The binder covered a surface of the Halobacterial output domain-containing protein from Natronomonas that combined an exposed strand with neighbouring helices and loops.

Target sequence: MVQLNDSNEDADELREAVTYDSDTGTYNSRSNWTDGETPSLSVAVTVAAATETPVEQLRPLAEVIDTDALDRIFDPSSGAASRYPSTSVSFRYEECHVTVYADGRTVVSRR

Starting binder, an 89-residue minibinder: MAKIKLKKNKLYVYQDGDFYILEISAESLEEIIQMFLNFIDKVFENSPKDVIIEELRIDVKKKDGYYDAKISLKFADDIEIEFEEEEED

A model of the two together, with the target as the first chain:
Amino acid sequence: MVQLNDSNEDADELREAVTYDSDTGTYNSRSNWTDGETPSLSVAVTVAAATETPVEQLRPLAEVIDTDALDRIFDPSSGAASRYPSTSVSFRYEECHVTVYADGRTVVSRR
Amino acid sequence: MAKIKLKKNKLYVYQDGDFYILEISAESLEEIIQMFLNFIDKVFENSPKDVIIEELRIDVKKKDGYYDAKISLKFADDIEIEFEEEEED
């Protein structure tokens, strides 16, 4: 049962799926926002990969942005992004620039 | 080209190149999004043709007790929004 697993195990598995794009200098992950994978989780995992820092050592994302609101923006059943599929949300977190897209991408730059 | 007349109330809106920029501050991100959606609903209601949004970017900064958001909005077609301004000091 995945929910009973340590969150560190889930984060490690997702972190291994993060890729680096050398042309843009960005770390990238993908989700479809249609299951239990939320923008908040994707951001934490992608930033952890970009900073080479375990997720549990990052500053809590909720101190930087309302994580419930962020997740609701991209909720496919009710979110603003379902009405406007070109939607992206950007903010700074852990000295990184983070962008979340309606199409499921999370893009992190260390600038 | 569609011309749309809107009241500016509580919204700081201006053009920067091909983008309309909305700068909204509120205590919650939810409120900011609702203010944006209300603005967009009025654009759709007052447009003589279908409005298509080509790009929507929301840049968020958390402040002490509130959020600042800069929303960059590009329409696919030429849309001109004319804001009704009230003369108040």
């Amino acid at each position: 049962m995945v929910q009973l697993n340590d969150s560190n195990e889930d984060a490690d598995e997702l972190r291994e799926a993060v890729t680096y794009d050398s042309d843009t200098g960005t770390y990238n992950s993908r989700s479809n926002w249609t299951d239990g994978e939320t923008p908040s989780l994707s951001v934490a995992v992608t930033v952890a990969a970009a900073t080479e820092t375990p997720v549990e050592q990052l500053r809590p994302l909720a101190e930087v942005i309302d994580t419930d609101a962020l997740d609701r923006i991209f909720d496919p059943s009710s979110g603003a992004a379902s009405r406007y599929p070109s939607t992206s949300v950007s903010f700074r977190y852990e000295e990184c620039h983070v962008t979340v897209y309606a199409d499921g991408r999370t893009v992190v730059s260390r600038r | 080209m569609a011309k749309i007349k809107l009241k500016k109330n509580k919204l700081y809106v201006y053009q920067d190149g091909d983008f309309y920029i909305l700068e909204i501050s509120a205590e919650s991100l939810e409120e900011i999004i609702q203010m944006f959606l209300n603005f967009i609903d009025k654009v759709f209601e007052n447009s003589p043709k279908d409005v298509i949004i080509e790009e929507l970017r929301i840049d968020v900064k958390k402040k002490d007790g509130y959020y600042d958001a800069k929303i960059s909005l590009k329409f696919a077609d030429d849309i001109e929004i004319e804001f009704e301004e009230e003369e108040e000091d």

The binder's fourth strand paired with target Ser88 and Ser90, while its first helix lay against target Ile65, Ala69, Ile73 and Tyr84 and formed salt bridges with Arg72 and Arg83. All structures and binding outcomes here came from computation, not experiment. Each candidate was made from, and compared with, the best design so far, called the parent. Changed residues always belonged to the binder, and their contact partners to the target.

## Candidate 1

Leucine 56 to glutamate came with valine 60 to phenylalanine. Both original residues paired with the target strand, Leu56 also touching Tyr84 and Thr87, and Val60 touching Ile65. Swapping these in was predicted to leave a far weaker binder. No reliable complex emerged; a charge in a hydrophobic spot or an oversized ring could have been responsible.

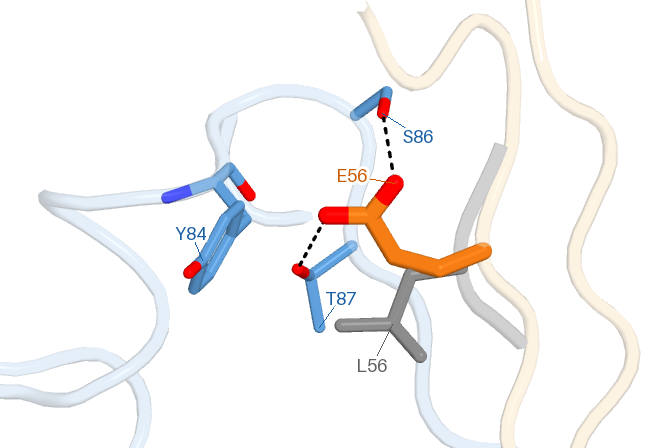
Leucine 56 to glutamate near Tyr84 and Thr87, with the old side chain gray, the new one orange and target residues blue. Here and below, any dashes link polar atoms that lie close in one sampled model; the discussion ignores those that don't recur across predictions.

## Candidate 2

This combined phenylalanine 44 to tyrosine, isoleucine 53 to arginine, glutamate 55 to proline and valine 60 to phenylalanine. Phe44 and Ile53 had rested on target Tyr84, Glu55 grazed Ser86, and Val60 met Ile65. Predicted binding fell sharply, and the placement was uncertain. Proline lacks a backbone amide hydrogen and may have disrupted the strand.

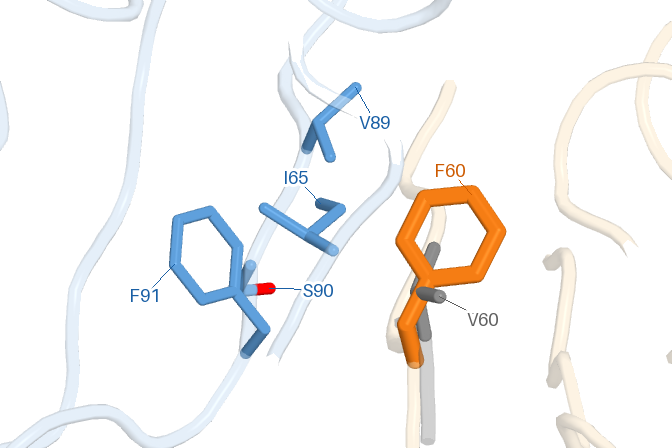
Valine 60 to phenylalanine near target Ile65 and Phe91.

## Candidate 3

Leucine 56 to alanine accompanied tyrosine 67 to phenylalanine. Leu56 had touched target Tyr84 and Thr87, and Tyr67 hydrogen-bonded to Asp66's backbone. The pair was judged likely detrimental to binding. Ala56 still paired with the strand but lost its packing, while Phe67 traded the hydrogen bond for contact with Ile65. Either loss could have mattered.

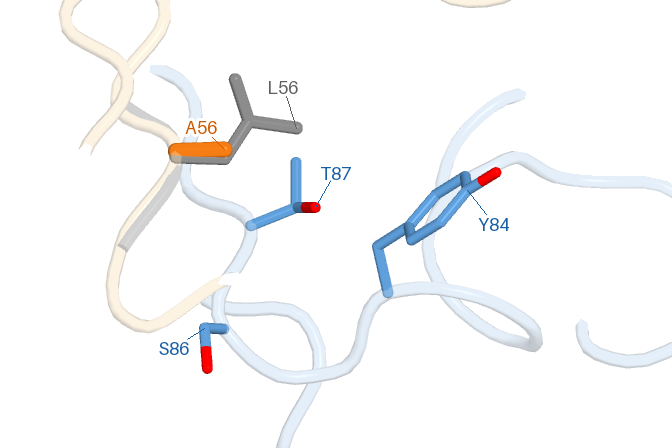
Leucine 56 to alanine near target Tyr84 and Thr87.

## Candidate 4

Isoleucine 33 to methionine and leucine 56 to tyrosine altered the residues touching target Ile73 and Tyr84, respectively. Per the model, they probably lowered affinity greatly. Both contacts survived and Tyr56 hydrogen-bonded to Thr87, but binder Val60 left Ile65. The larger ring may have shifted the strand.

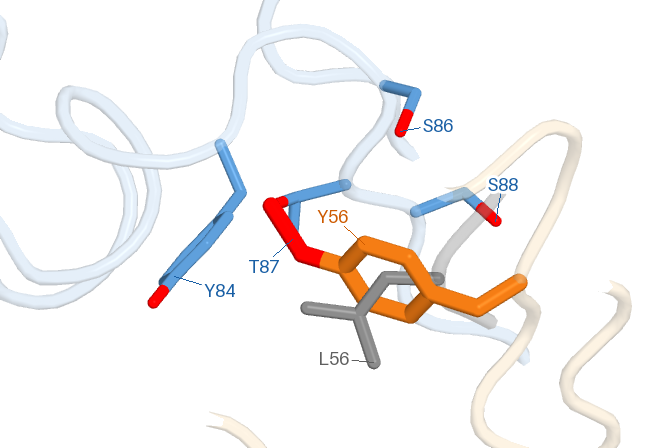
Leucine 56 to tyrosine near target Tyr84 and Thr87.

## Candidate 5

The changes were glutamate 55 to phenylalanine, leucine 56 to alanine, lysine 62 to glutamine and tyrosine 67 to histidine. The originals had reached target Ser86 (faintly), Tyr84, Val64 and Asp66, respectively. Computed affinity seemed far lower than the parent's. With no dependable structure, the cause remained unclear.

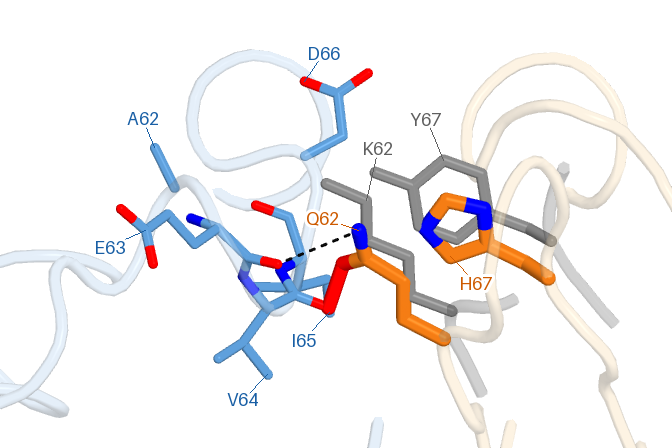
Lysine 62 to glutamine and tyrosine 67 to histidine near target Ala62 through Asp66.

## Candidate 6

Glutamate 54 to glycine and glutamate 55 to alanine replaced two residues that only brushed target Ser86. They made a much poorer predicted binder, with no settled position. Such faint contacts did not explain this, although glycine may have loosened the strand.

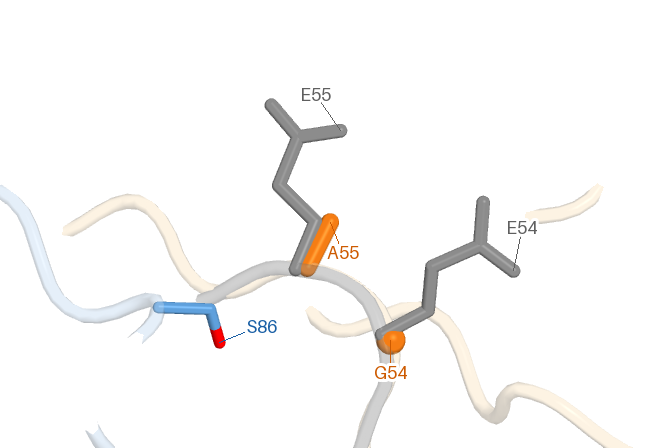
Glutamate 54 to glycine and glutamate 55 to alanine near target Ser86, overlaid on the parent's pose.

## Candidate 7

This joined leucine 29 to isoleucine, leucine 37 to methionine, phenylalanine 44 to leucine and leucine 56 to tyrosine. Leu29 had touched target Ile65 and Ala69, and the others Tyr84. The swaps were expected to leave a much weaker binder. No trustworthy complex formed, perhaps because three neighbours of Tyr84 changed shape together.

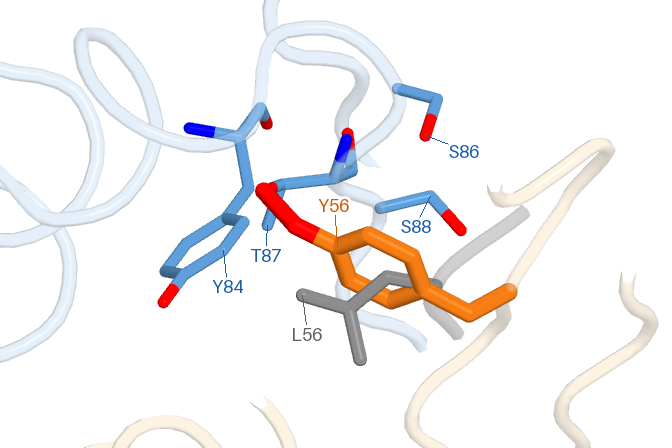
Leucine 56 to tyrosine near target Tyr84 through Ser88.

## Candidate 8

Leucine 29 to histidine, isoleucine 33 to leucine, glutamate 54 to aspartate and isoleucine 58 to methionine came together. The originals had met target Ile65, Ile73, Ser86 (lightly) and Val89, respectively. Modelled binding dropped steeply, without a credible placement. Polar histidine may have suited the hydrophobic patch poorly.

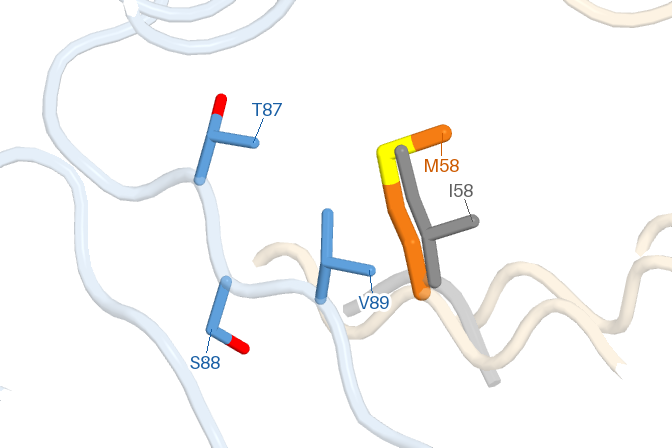
Isoleucine 58 to methionine near target Val89, overlaid on the parent's pose.

## Candidate 9

Isoleucine 33, leucine 37 and leucine 56 each went to methionine, and aspartate 59 to asparagine. Ile33 had touched target Ile73, both leucines Tyr84, and Asp59 skimmed Ser90. The set was predicted to be highly detrimental. Met33 and Met56 kept their partners, Met37 moved to Ala80, and Asn59 hydrogen-bonded to Ser90. The contacts offered little explanation, though three flexible methionines may have been costly to order.

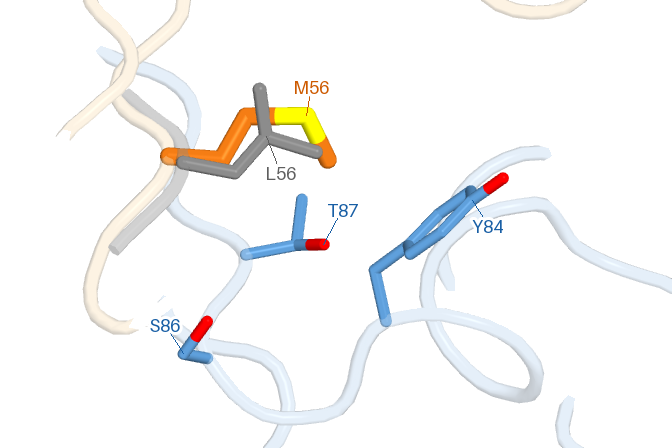
Leucine 56 to methionine near target Tyr84 and Thr87.

## Candidate 10

This combined aspartate 41 to tyrosine, phenylalanine 44 to lysine, arginine 57 to threonine and lysine 62 to tryptophan. Asp41 had salt-bridged target Arg83, Phe44 touched Tyr84, Arg57 grazed Ser88, and Lys62 engaged Ala62 and Val64. The model suggested a large loss of affinity. Thr57 hydrogen-bonded to Ser88, but Trp62 made little contact, the salt bridge vanished and Lys44 sat near Arg83. Repulsion had plausibly replaced attraction.

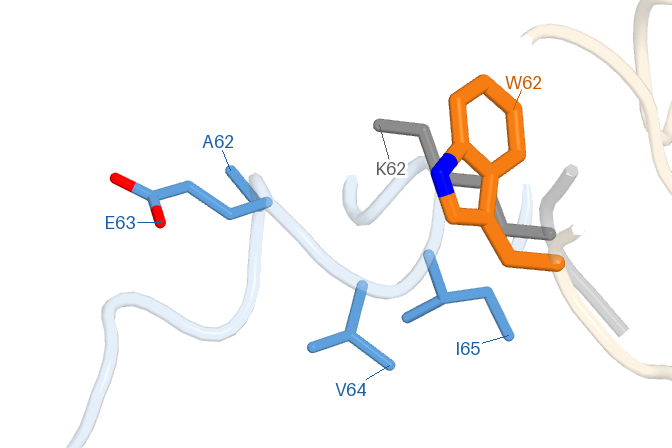
Lysine 62 to tryptophan near target Glu63 and Val64.

## Candidate 11

The changes were isoleucine 33 to phenylalanine, glutamate 55 to aspartate, leucine 56 to phenylalanine and isoleucine 58 to valine. The originals had met target Ile73, Ser86 (slightly), Thr87 and Val89, respectively. Predicted affinity appeared much lower. Phe33 reached more residues and Val58 kept its contacts, but Phe56 lost backbone pairing with Ser88. The added rings may have wedged the surfaces apart.

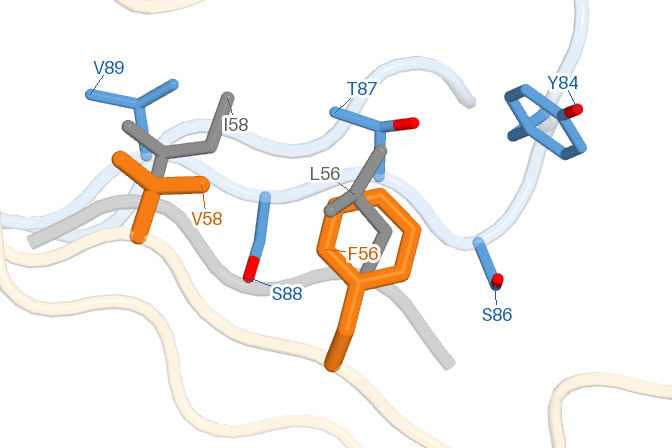
Isoleucine 58 to valine and leucine 56 to phenylalanine near target Tyr84, Thr87 and Val89.

## Candidate 12

Leucine 37 to tryptophan, arginine 57 to threonine, aspartate 59 to glycine and valine 60 to methionine came together. Leu37 had touched target Tyr84, Val60 met Ile65, and the others skimmed the target strand. The result was a far poorer computed binder with no convincing pose. Bulky tryptophan or strand-weakening glycine might have contributed.

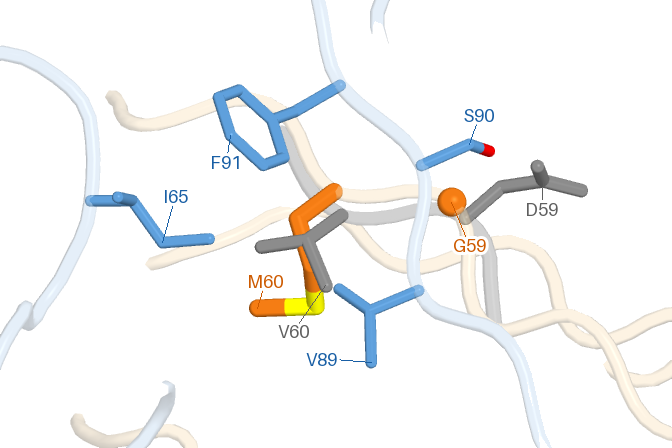
Valine 60 to methionine and aspartate 59 to glycine near target Ile65 and Ser90.

## Candidate 13

Leucine 56 to valine accompanied valine 60 to isoleucine. Leu56 had touched target Tyr84 and Thr87, and Val60 touched Ile65. Swapping these in was predicted to give a stronger binder, which became the parent. Both kept their backbone pairing and Val56 still touched Thr87, although their Tyr84 and Ile65 contacts lapsed. Binder Leu29 gained Ile73 and Glu54 bonded to Ser86, while Lys62 released Ala62. Side chains branched at the beta carbon favour strands, so Val56 may have steadied the pairing, but neither change was tested alone.

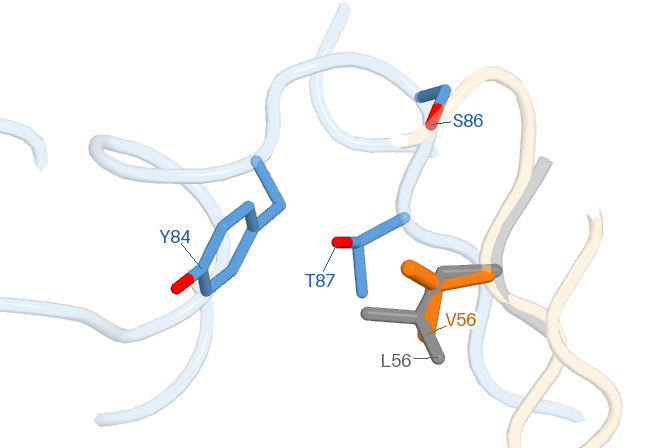
Leucine 56 to valine near target Tyr84 and Thr87.

## Candidate 14

This joined leucine 29 to methionine, isoleucine 58 to serine, lysine 62 to phenylalanine and tyrosine 67 to isoleucine. Leu29 and Tyr67 had touched target Ile65, Ile58 met Val89, and Lys62 met Val64. Predicted binding was far down, and no reliable arrangement appeared. Small, polar serine may have left Val89 poorly covered.

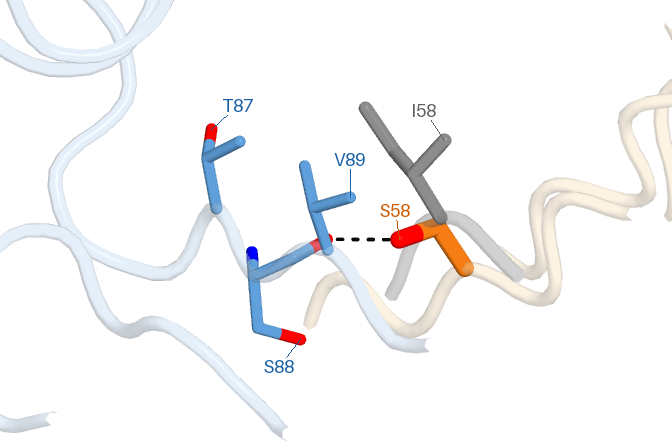
Isoleucine 58 to serine near target Val89.

## Candidate 15

The changes were glutamine 15 to lysine, phenylalanine 44 to glutamate, serine 72 to leucine and aspartate 89 to asparagine. Only Phe44 had held a steady contact, with target Tyr84. The set was computed to be roughly neutral and was not kept. Glu44 salt-bridged Arg83, perhaps offsetting the Tyr84 packing lost by binder positions 44 and 37.

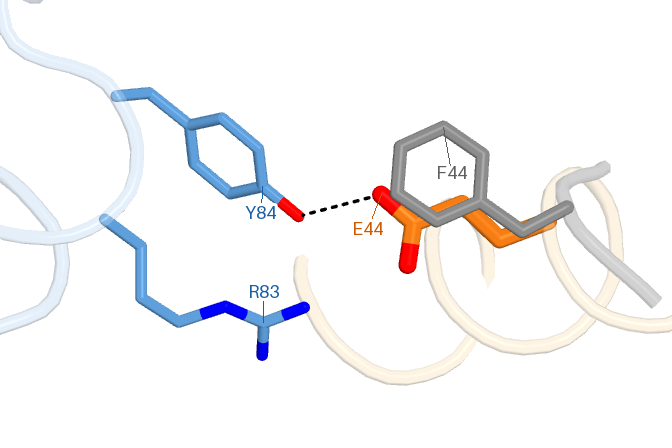
Phenylalanine 44 to glutamate near target Arg83 and Tyr84.

## Candidate 16

Leucine 37 and tyrosine 67 each went to phenylalanine. Leu37 had touched target Ala80 and Tyr84, while Tyr67 touched Ile65 and bonded to Asp66's backbone. By the model's estimate, affinity probably fell greatly. Phe37 kept only Ala80, and Phe67 scarcely reached the target. As in candidate 3, losing the tyrosine hydroxyl may have removed an anchor.

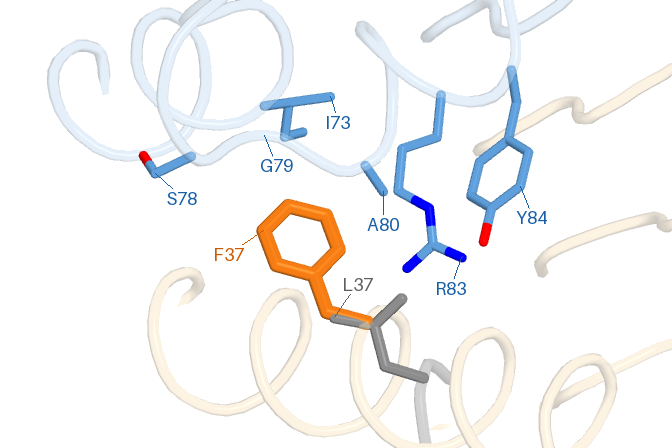
Leucine 37 to phenylalanine near target Ala80, Arg83 and Tyr84.

## Candidate 17

This combined lysine 7 to proline, isoleucine 40 to methionine, aspartate 59 to asparagine and glutamate 85 to tyrosine. Ile40 had touched target Tyr84, Asp59 grazed Ser90, and the others lacked steady contacts. Modelled affinity seemed higher, and all four changes passed into the new parent. Met40 kept Tyr84, Asn59 hydrogen-bonded to Ser90, and binder Val56 added backbone pairing with Ser86. Fuller bonding along the strand may have helped, though Asn59 had not rescued candidate 9.

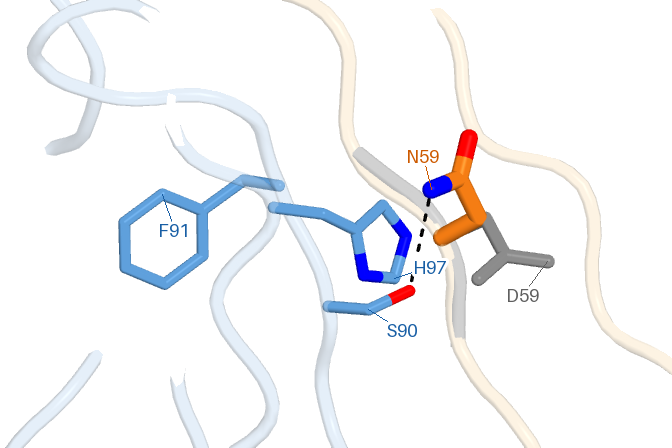
Aspartate 59 to asparagine near target Ser90 and His97.

## Candidate 18

Isoleucine 33 to valine, isoleucine 53 to arginine, asparagine 59 to glutamine and lysine 62 to arginine came together. The originals had engaged target Ile73, Tyr84, Ser90 and Val64, respectively. They made a poorer predicted binder than the parent. Val33 kept Ile73 and Arg62 bonded to the Ala62 and Glu63 backbones, but Arg53 left Tyr84, Gln59 lost its hydrogen bond, and binder Val56 unpaired from Ser86. Those losses probably outweighed the gains.

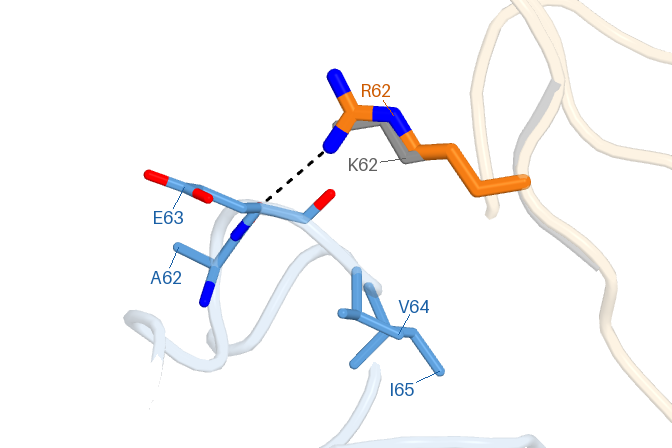
Lysine 62 to arginine near target Ala62, Glu63 and Val64.

## What the predictions favoured

Candidate 17, which also carried Val56 and Ile60, was the best design, predicted to bind far better than the start through a confidently modelled interface.

Final binder: MAKIKLPKNKLYVYQDGDFYILEISAESLEEIIQMFLNFMDKVFENSPKDVIIEEVRINIKKKDGYYDAKISLKFADDIEIEFEYEEED

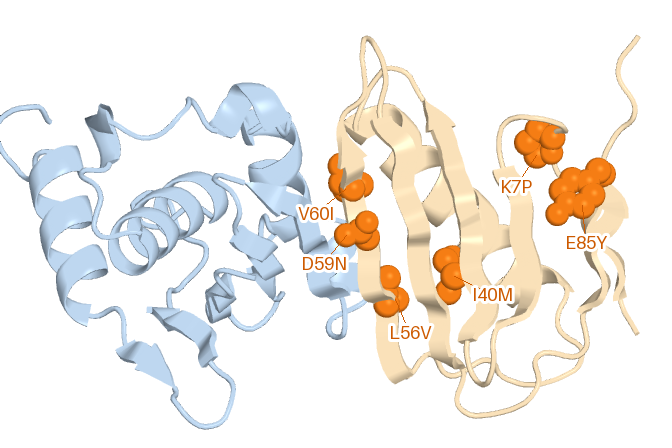
The final complex, with the target pale blue, the binder pale orange and side chains differing from the start as orange spheres.

The predictions favoured backbone pairing with target Ser86, Ser88 and Ser90, supported by branched hydrophobic residues at binder positions 56, 58 and 60, which covered Thr87, Val89 and Ile65 in the final model. Asn59 added a hydrogen bond alongside. Binder Leu29 and Ile33 suited the patch around target Ile73, while Phe36, Leu37, Met40, Phe44 and Ile53 surrounded Tyr84. Acidic binder positions 30 and 41 matched target Arg72 and Arg83, and binder Tyr67 supplied a hydroxyl for Asp66's backbone.

Since changes always came in groups, the cautions remained inferences. The predictions argued against aromatic rings at binder positions 37, 56 and 60, glycine or proline in the pairing strand, replacing Tyr67, and positive charge near target Arg83.